# Mutating an antibody against a Fic family protein

The antibody Fv in this run covers a patch of a Fic family protein from Prosthecobacter sp., where a lysine-bearing helix, neighboring strands and the C-terminal tail mix greasy surface with charge. All structures and binding outcomes here come from computation, not measurement.

Target: MAATDQVGDQVSDQVKALLKCLAKQPLTALACMKKLGLAHRPTFRKNYLQPALDAGLIERTLPDKPNSSLQKYRHSAKP

Starting design: VH: EVQLQQSGPELVKPGASVKMSCKASGYTFELYEHHWVKQKPGQGLEWIGYIYALFDEIKYNEKFKGKATLTSDKSSSTAYMELSSLASEDSAVYYCARLIPHRGFDYWGQGTLVTVSA VL: NIMMTQSPSSLAVSAGEKVTMSCKSSQSLFSSDRGKNSLAWYQQKPGQSPKLLIYWASTRNSGVPDRFTGSGSGTDFTLTISSVQAEDLAVYYCHQDLRGYTFGGGTKLEIK

Here is the predicted structure of the unmutated complex.
Amino acid sequence: MAATDQVGDQVSDQVKALLKCLAKQPLTALACMKKLGLAHRPTFRKNYLQPALDAGLIERTLPDKPNSSLQKYRHSAKP
Amino acid sequence: EVQLQQSGPELVKPGASVKMSCKASGYTFELYEHHWVKQKPGQGLEWIGYIYALFDEIKYNEKFKGKATLTSDKSSSTAYMELSSLASEDSAVYYCARLIPHRGFDYWGQGTLVTVSA
Amino acid sequence: NIMMTQSPSSLAVSAGEKVTMSCKSSQSLFSSDRGKNSLAWYQQKPGQSPKLLIYWASTRNSGVPDRFTGSGSGTDFTLTISSVQAEDLAVYYCHQDLRGYTFGGGTKLEIK
Repeated sequence: MAATDQVGDQVSDQVKALLKCLAKQPLTALACMKKLGLAHRPTFRKNYLQPALDAGLIERTLPDKPNSSLQKYRHSAKP
Repeated sequence: EVQLQQSGPELVKPGASVKMSCKASGYTFELYEHHWVKQKPGQGLEWIGYIYALFDEIKYNEKFKGKATLTSDKSSSTAYMELSSLASEDSAVYYCARLIPHRGFDYWGQGTLVTVSA
Repeated sequence: NIMMTQSPSSLAVSAGEKVTMSCKSSQSLFSSDRGKNSLAWYQQKPGQSPKLLIYWASTRNSGVPDRFTGSGSGTDFTLTISSVQAEDLAVYYCHQDLRGYTFGGGTKLEIK
């Protein structure tokens, strides 16, 4: 099995959409899901949120409070 | 496997231009910033600028404005840098590197040697 | 404009000795928003590209031997090699990307 970008190809469009969603300001998970037209939180977390976090492309605004209802996500390269 | 493959060495005359390439593989090119770094023989590293294809964003070190022009091609996962009006002080190795913001340049190309010779 | 100053500019040690080198920034590299210092260390062996060793001042990148330790915060940072090996012959650079993108001048490590 090749450790290649094939897995990245599957979620690359999802991660692109999330990054564009976060281009102007940090957003909560719910706000991201609404902008992306998603209703299923596990799908959002698995295919959008976690891949972007693991790649370092987005970050939590409250990293010490991972379950906070005030948690937002921001693009690592943006304010 | 993440790789950045740069184009081969260039021997050019003063006043000419050169365009070098940096082809990315193993990741989705436009999701990351691609930076360029100059190193003259026996000297340190100097930041030139970056291109971020997802947002069509380009930034330059003020010192290199007018000298370097950054472009990219998403379909070929390739970043380009053109150096114009070459002079002897432009003789250097030029690296491309992928940035994870605030974590660093985690992958580097092998460098492109540019030699400006009269 | 954040300036980065490394010292010493060069040093030579015997294999097995401990080495420390310094990187100082003109402004704090600590990001209160992120809780991290935007400071990285790179190793450049002769004829090779730079290689990321340490990020966030003290986190080793994947595959980096544990003899390499980054420490410090704010404006003062240190790279330590606990038992230098012949393959550690290189120039070591620090870099900040909190505001702009600035490399230090480098510390050249030679092995006697």

Numbering runs sequentially along each chain. Antibody residues are marked heavy or light, and all others belong to the target.

## Heavy Y27→H, heavy H102→R and light R34→K

How do these three mutations fare against the starting design? Predicted affinity decreases sharply, and no reliable pose emerges. Heavy Y27 has no steady contact and heavy H102 only grazes S76, but light R34 forms a salt bridge with E59 and a hydrogen bond to the S76 backbone. Lysine may not reproduce that network, though no mutation is isolated here.

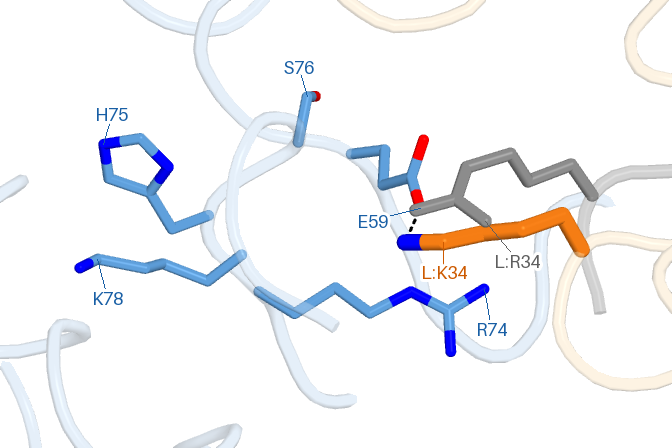
Light R34→K near E59, R74 and S76, with the old side chain gray, the new one orange and target residues blue. Each close-up shows one of several predicted models, with close polar atoms joined by dashes; the description keeps to bonds found in a majority of the models.

## Heavy Y27→N, E30→Y and F55→E

What about this heavy-chain trio? The predicted effect is strongly negative, with no dependable pose. The mutant gives up heavy E30's salt bridge to K16 and puts a charge where heavy F55 rests against K20, A23, H75 and K78. Either could be costly, as could replacing heavy Y27.

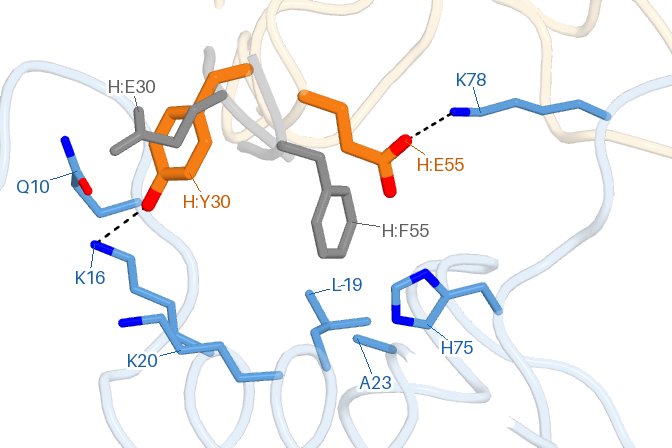
Heavy F55→E and E30→Y, with K16, K20, A23 and H75.

## Heavy F105→S

What does serine do at this CDR-H3 position? Predicted affinity decreases steeply, and the model cannot place the antibody confidently. Heavy F105 makes no steady target contact, so the cause may be indirect, perhaps lost support for the loop.

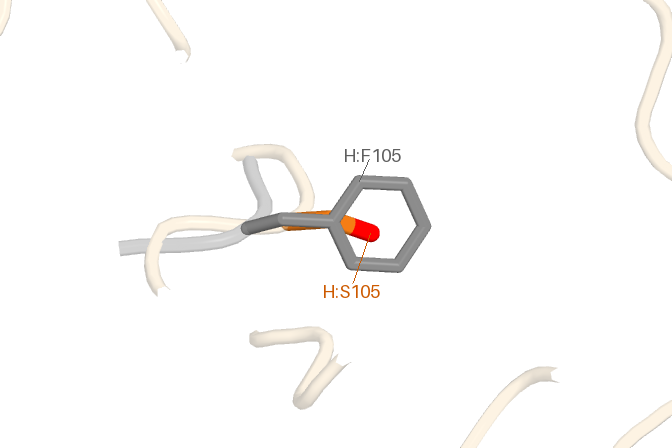
Heavy F105→S, with no target residue close enough to draw.

## Light R99→E

How does a charge reversal in CDR-L3 play out? Predicted affinity increases, and this mutant becomes the current lead. Neither side chain touches the target consistently, so contacts don't explain the gain. An acid may simply suit a patch rich in lysine and arginine.

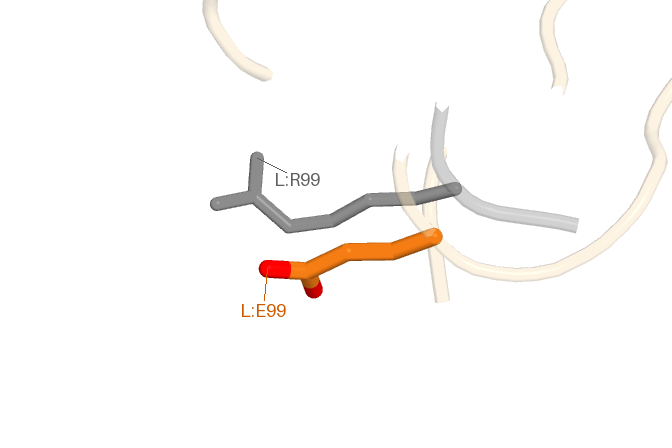
Light R99→E, with no target residue within drawing range.

## Heavy H102→N, light S31→D and light D33→E

And these three polar substitutions? The predicted effect is negative. Heavy N102 gains hydrogen bonds to E59 and S76, but light E33 only brushes R74, losing the aspartate's backbone hydrogen bond. Light position 31 stays out of contact. The pose shifts, separating heavy Y52 from H75 and heavy T28 from S12, and these losses may outweigh the new bonds.

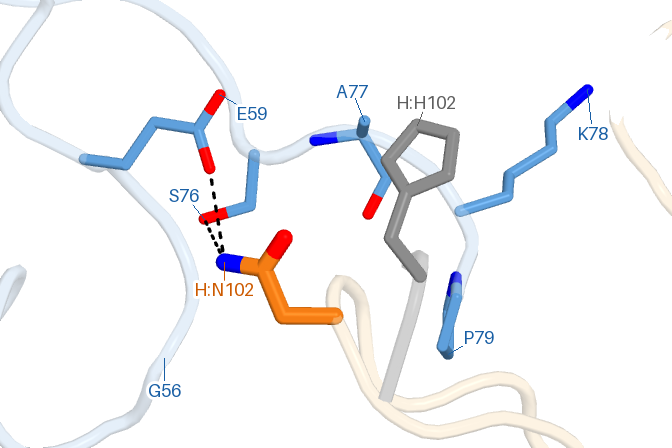
Heavy H102→N beside E59 and S76.

## Heavy E33→P, F55→I and G104→N

What comes of changing all three heavy-chain CDRs? The predicted effect is positive, and all three mutations join the current lead. Heavy P33 nestles against A77, which glutamate scarcely reached. Heavy I55 keeps A23 and H75 but releases K20, while heavy N104 has no steady contact.

In the shifted pose, heavy T28 trades S12 for a hydrogen bond to the D9 backbone, heavy L31 trades V7 for V11, and heavy Y52 reaches K78. A nonpolar ring plausibly suits alanine better than an acid does, but the credit cannot be divided.

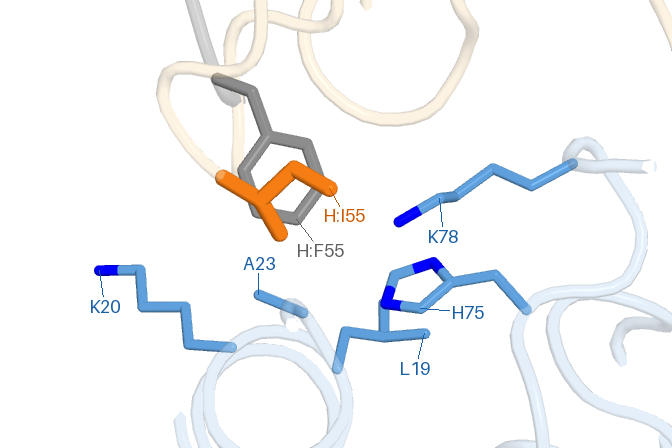
Heavy F55→I among K20, A23 and H75.

## Heavy Y52→E

What happens when an acid replaces this ring? Predicted affinity decreases. Glutamate keeps the hydrogen bond to H75 but loses tyrosine's packing against H75 and K78. The pose also moves, breaking a salt bridge between light D33 and R74. The hydrogen bond alone appears insufficient.

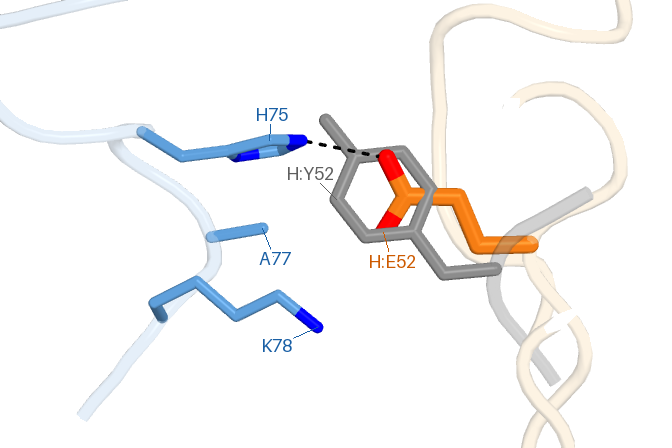
Heavy Y52→E next to H75 and K78.

## Light R34→S

How does a short side chain fare here? The predicted effect is heavily negative. In the current lead, light R34 pairs with E59, lies against R74 despite their like charges, and hydrogen-bonds to the K78 backbone. Serine merely skims R74, and new heavy-chain contacts with D9 in the shifted pose don't compensate. Arginine's reach and multiple hydrogen-bond donors probably matter, which also fits the earlier lysine mutant.

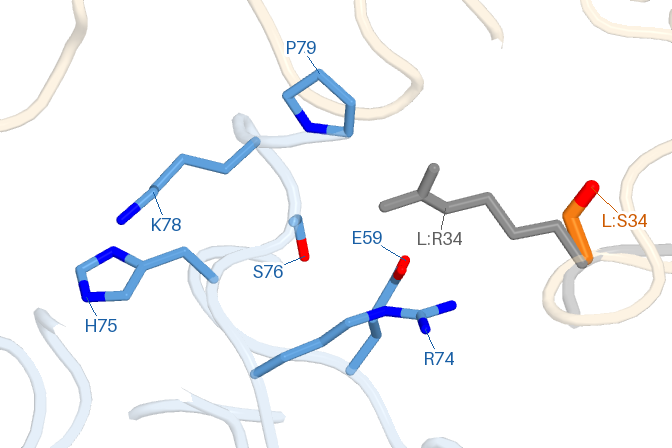
Light R34→S with E59, R74 and K78.

## Heavy Y27→W, Y50→L and R98→N

What about three residues at the interface's fringe? Predicted affinity decreases. Heavy W27 grazes V7 instead of D9, while heavy L50 and N98 lose faint contacts with K78 and T4. The pose shifts, pulling heavy Y52 off K78 and bringing heavy K74 near the like-charged K16, so the cost may be indirect.

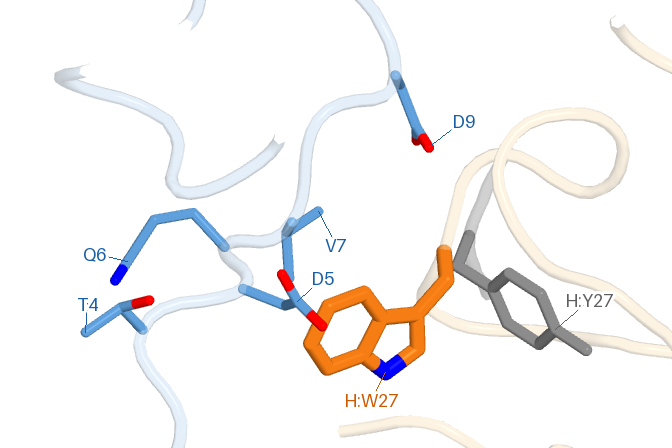
Heavy Y27→W near V7 and D9.

## Heavy P33→V, Y52→L and I55→Q

How does this set compare with the current lead? There is a large decrease in predicted affinity, and no trustworthy pose. The original residues together cover A23, H75, A77 and K78. Leucine lacks tyrosine's ring and hydroxyl, glutamine makes a greasy contact polar, and valine removes proline's backbone constraint. Any of these could contribute.

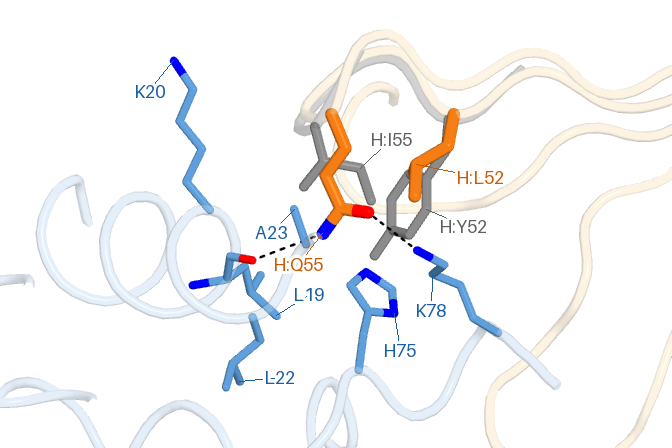
Heavy I55→Q and Y52→L, with A23, H75 and K78.

## Light D97→I

What does swapping an acid for a hydrophobe do? Predicted affinity is essentially unchanged, and the current lead stays. Both side chains only brush P79, apparently too lightly for their chemistry to matter.

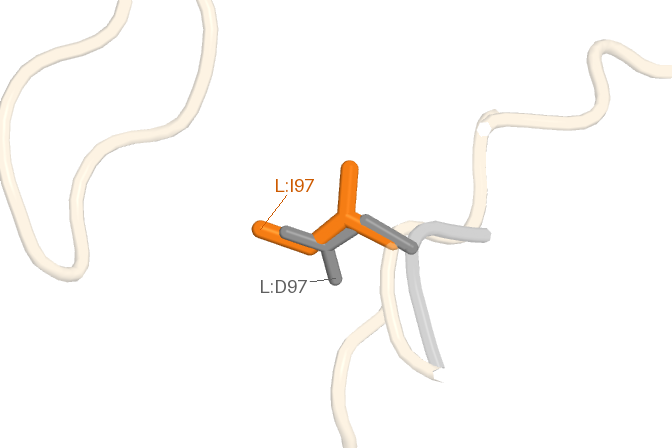
Light D97→I, with no target residue near enough to show.

## Heavy L54→Y, light D33→E and light R34→K

What follows from changing both chains this way? The predicted effect is severely negative, leaving no credible pose. Heavy L54 sits against K16, L19 and K20 on the helix, while light D33 and R34 form salt bridges with R74 and E59. The light-chain swaps preserve charge but alter geometry, and tyrosine adds bulk, so blame remains unassigned.

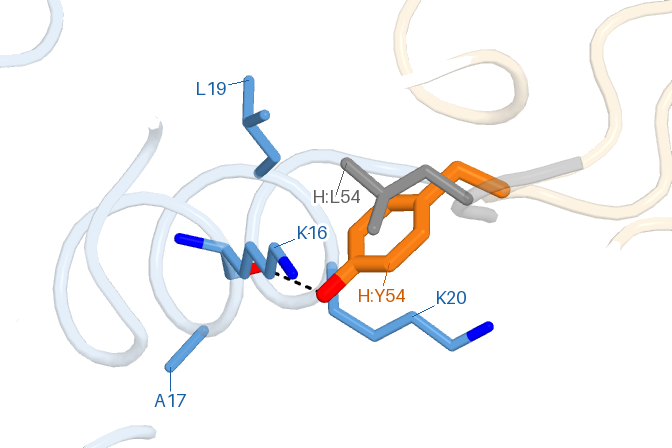
Heavy L54→Y by K16, L19 and K20.

## Heavy L54→F

And phenylalanine alone at this position? Predicted affinity decreases greatly. The ring still contacts K16, L19 and K20, but the pose shifts and heavy E30 loses its salt bridge to K16, although light Y101 gains P79. As with tyrosine, an aromatic ring may fit this helix less well than leucine.

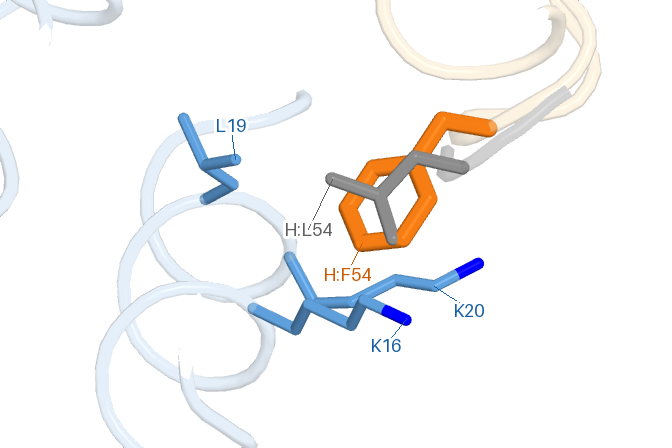
Heavy L54→F with K16, L19 and K20.

## Heavy F105→S, light D33→A and light G35→S

How does heavy F105→S fare alongside two CDR-L1 mutations? Predicted affinity increases, and the current lead takes all three. Light A33 gives up the R74 salt bridge and only skims T61 and R74, and neither serine makes steady contact. In CDR-H3, heavy I100 takes over A77 from heavy L99, heavy H102 hydrogen-bonds to the S76 backbone, and heavy R103 leans on S76.

That closer fit may explain the gain, though no single mutation can claim it. Heavy F105→S alone was very damaging in the starting design, so context evidently matters.

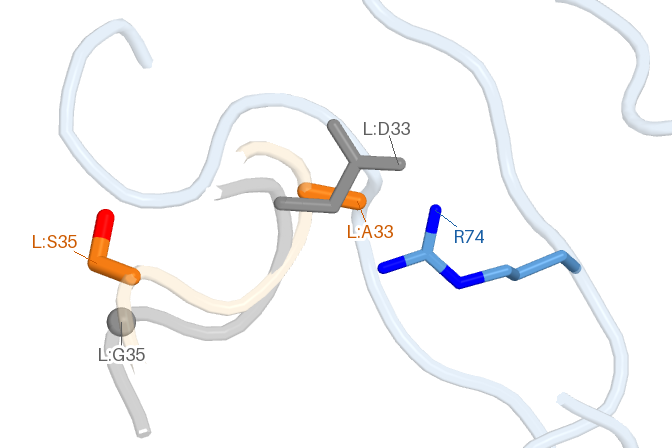
Light D33→A and G35→S near R74.

## Heavy Y32→F, heavy Y52→W and light L98→Y

What do these aromatic substitutions bring? The predicted effect is strongly negative. Heavy F32 keeps L57 but loses tyrosine's hydrogen bond to D9. Heavy W52 covers H75, A77 and K78 without hydrogen-bonding to H75, and light Y98 loses a faint touch on P79. The shifted pose also parts heavy L54 from K16, heavy E57 from K78 and light Y101 from P79. Extra packing seems a poor exchange for these losses.

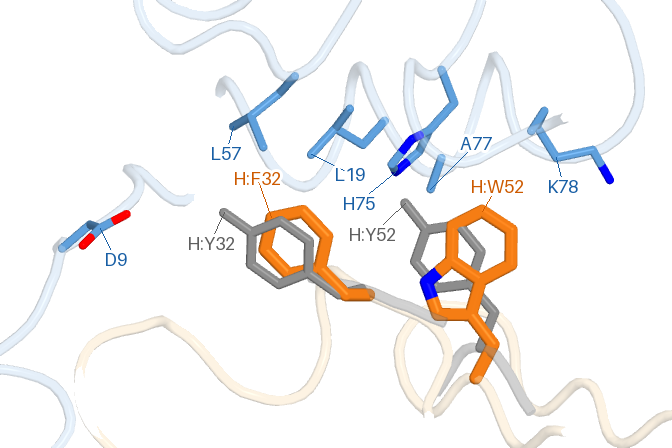
Heavy Y52→W and Y32→F, with D9, L57, H75 and K78.

## Heavy Y32→F, heavy P101→N and light N37→S

What about heavy Y32→F with different partners? Predicted affinity decreases. Heavy F32 touches D9 and L57 but cannot hydrogen-bond, and heavy L31 slips off L57. The other two positions have no steady contact before or after. Both heavy F32 mutants suggest that the hydroxyl helps, though neither isolates it.

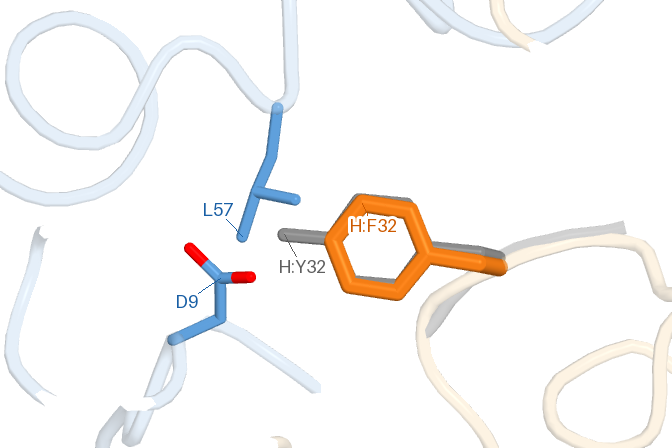
Heavy Y32→F beside D9 and L57.

## The final design

The best design carries heavy E33→P, F55→I, G104→N and F105→S, plus light D33→A, G35→S and R99→E. Its predicted affinity is far higher than the starting design's, and its interface is confidently modelled.

Final sequences: VH: EVQLQQSGPELVKPGASVKMSCKASGYTFELYPHHWVKQKPGQGLEWIGYIYALIDEIKYNEKFKGKATLTSDKSSSTAYMELSSLASEDSAVYYCARLIPHRNSDYWGQGTLVTVSA VL: NIMMTQSPSSLAVSAGEKVTMSCKSSQSLFSSARSKNSLAWYQQKPGQSPKLLIYWASTRNSGVPDRFTGSGSGTDFTLTISSVQAEDLAVYYCHQDLEGYTFGGGTKLEIK

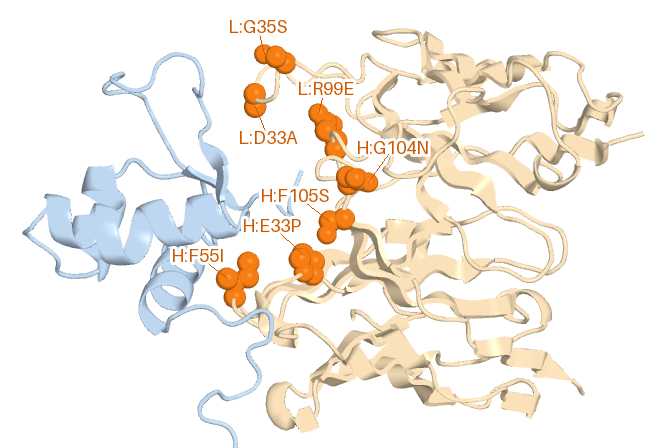
The final complex, with the target pale blue, the binder pale orange and side chains that differ from the start as orange spheres.

## What this target wants

The predictions most clearly favor leucine at heavy 54 against K16, L19 and K20, tyrosine at heavy 52 to both cover and hydrogen-bond to H75, and arginine at light 34 to reach E59 and the tail's backbone. Outside direct contact, they prefer glutamate to arginine at light 99.

With less direct evidence, they favor acids at heavy 30 and 57 for K16 and K78, tyrosine at heavy 32 for D9, and nonpolar side chains at heavy 31, 33 and 55 for L57, A77 and A23. CDR-H3 lies along S76 and A77, and the salt bridge to R74 appears dispensable.

The predictions argue against rings at heavy 54, shorter side chains at light 34, and replacements at heavy 52 that keep only the packing or only the hydrogen bond.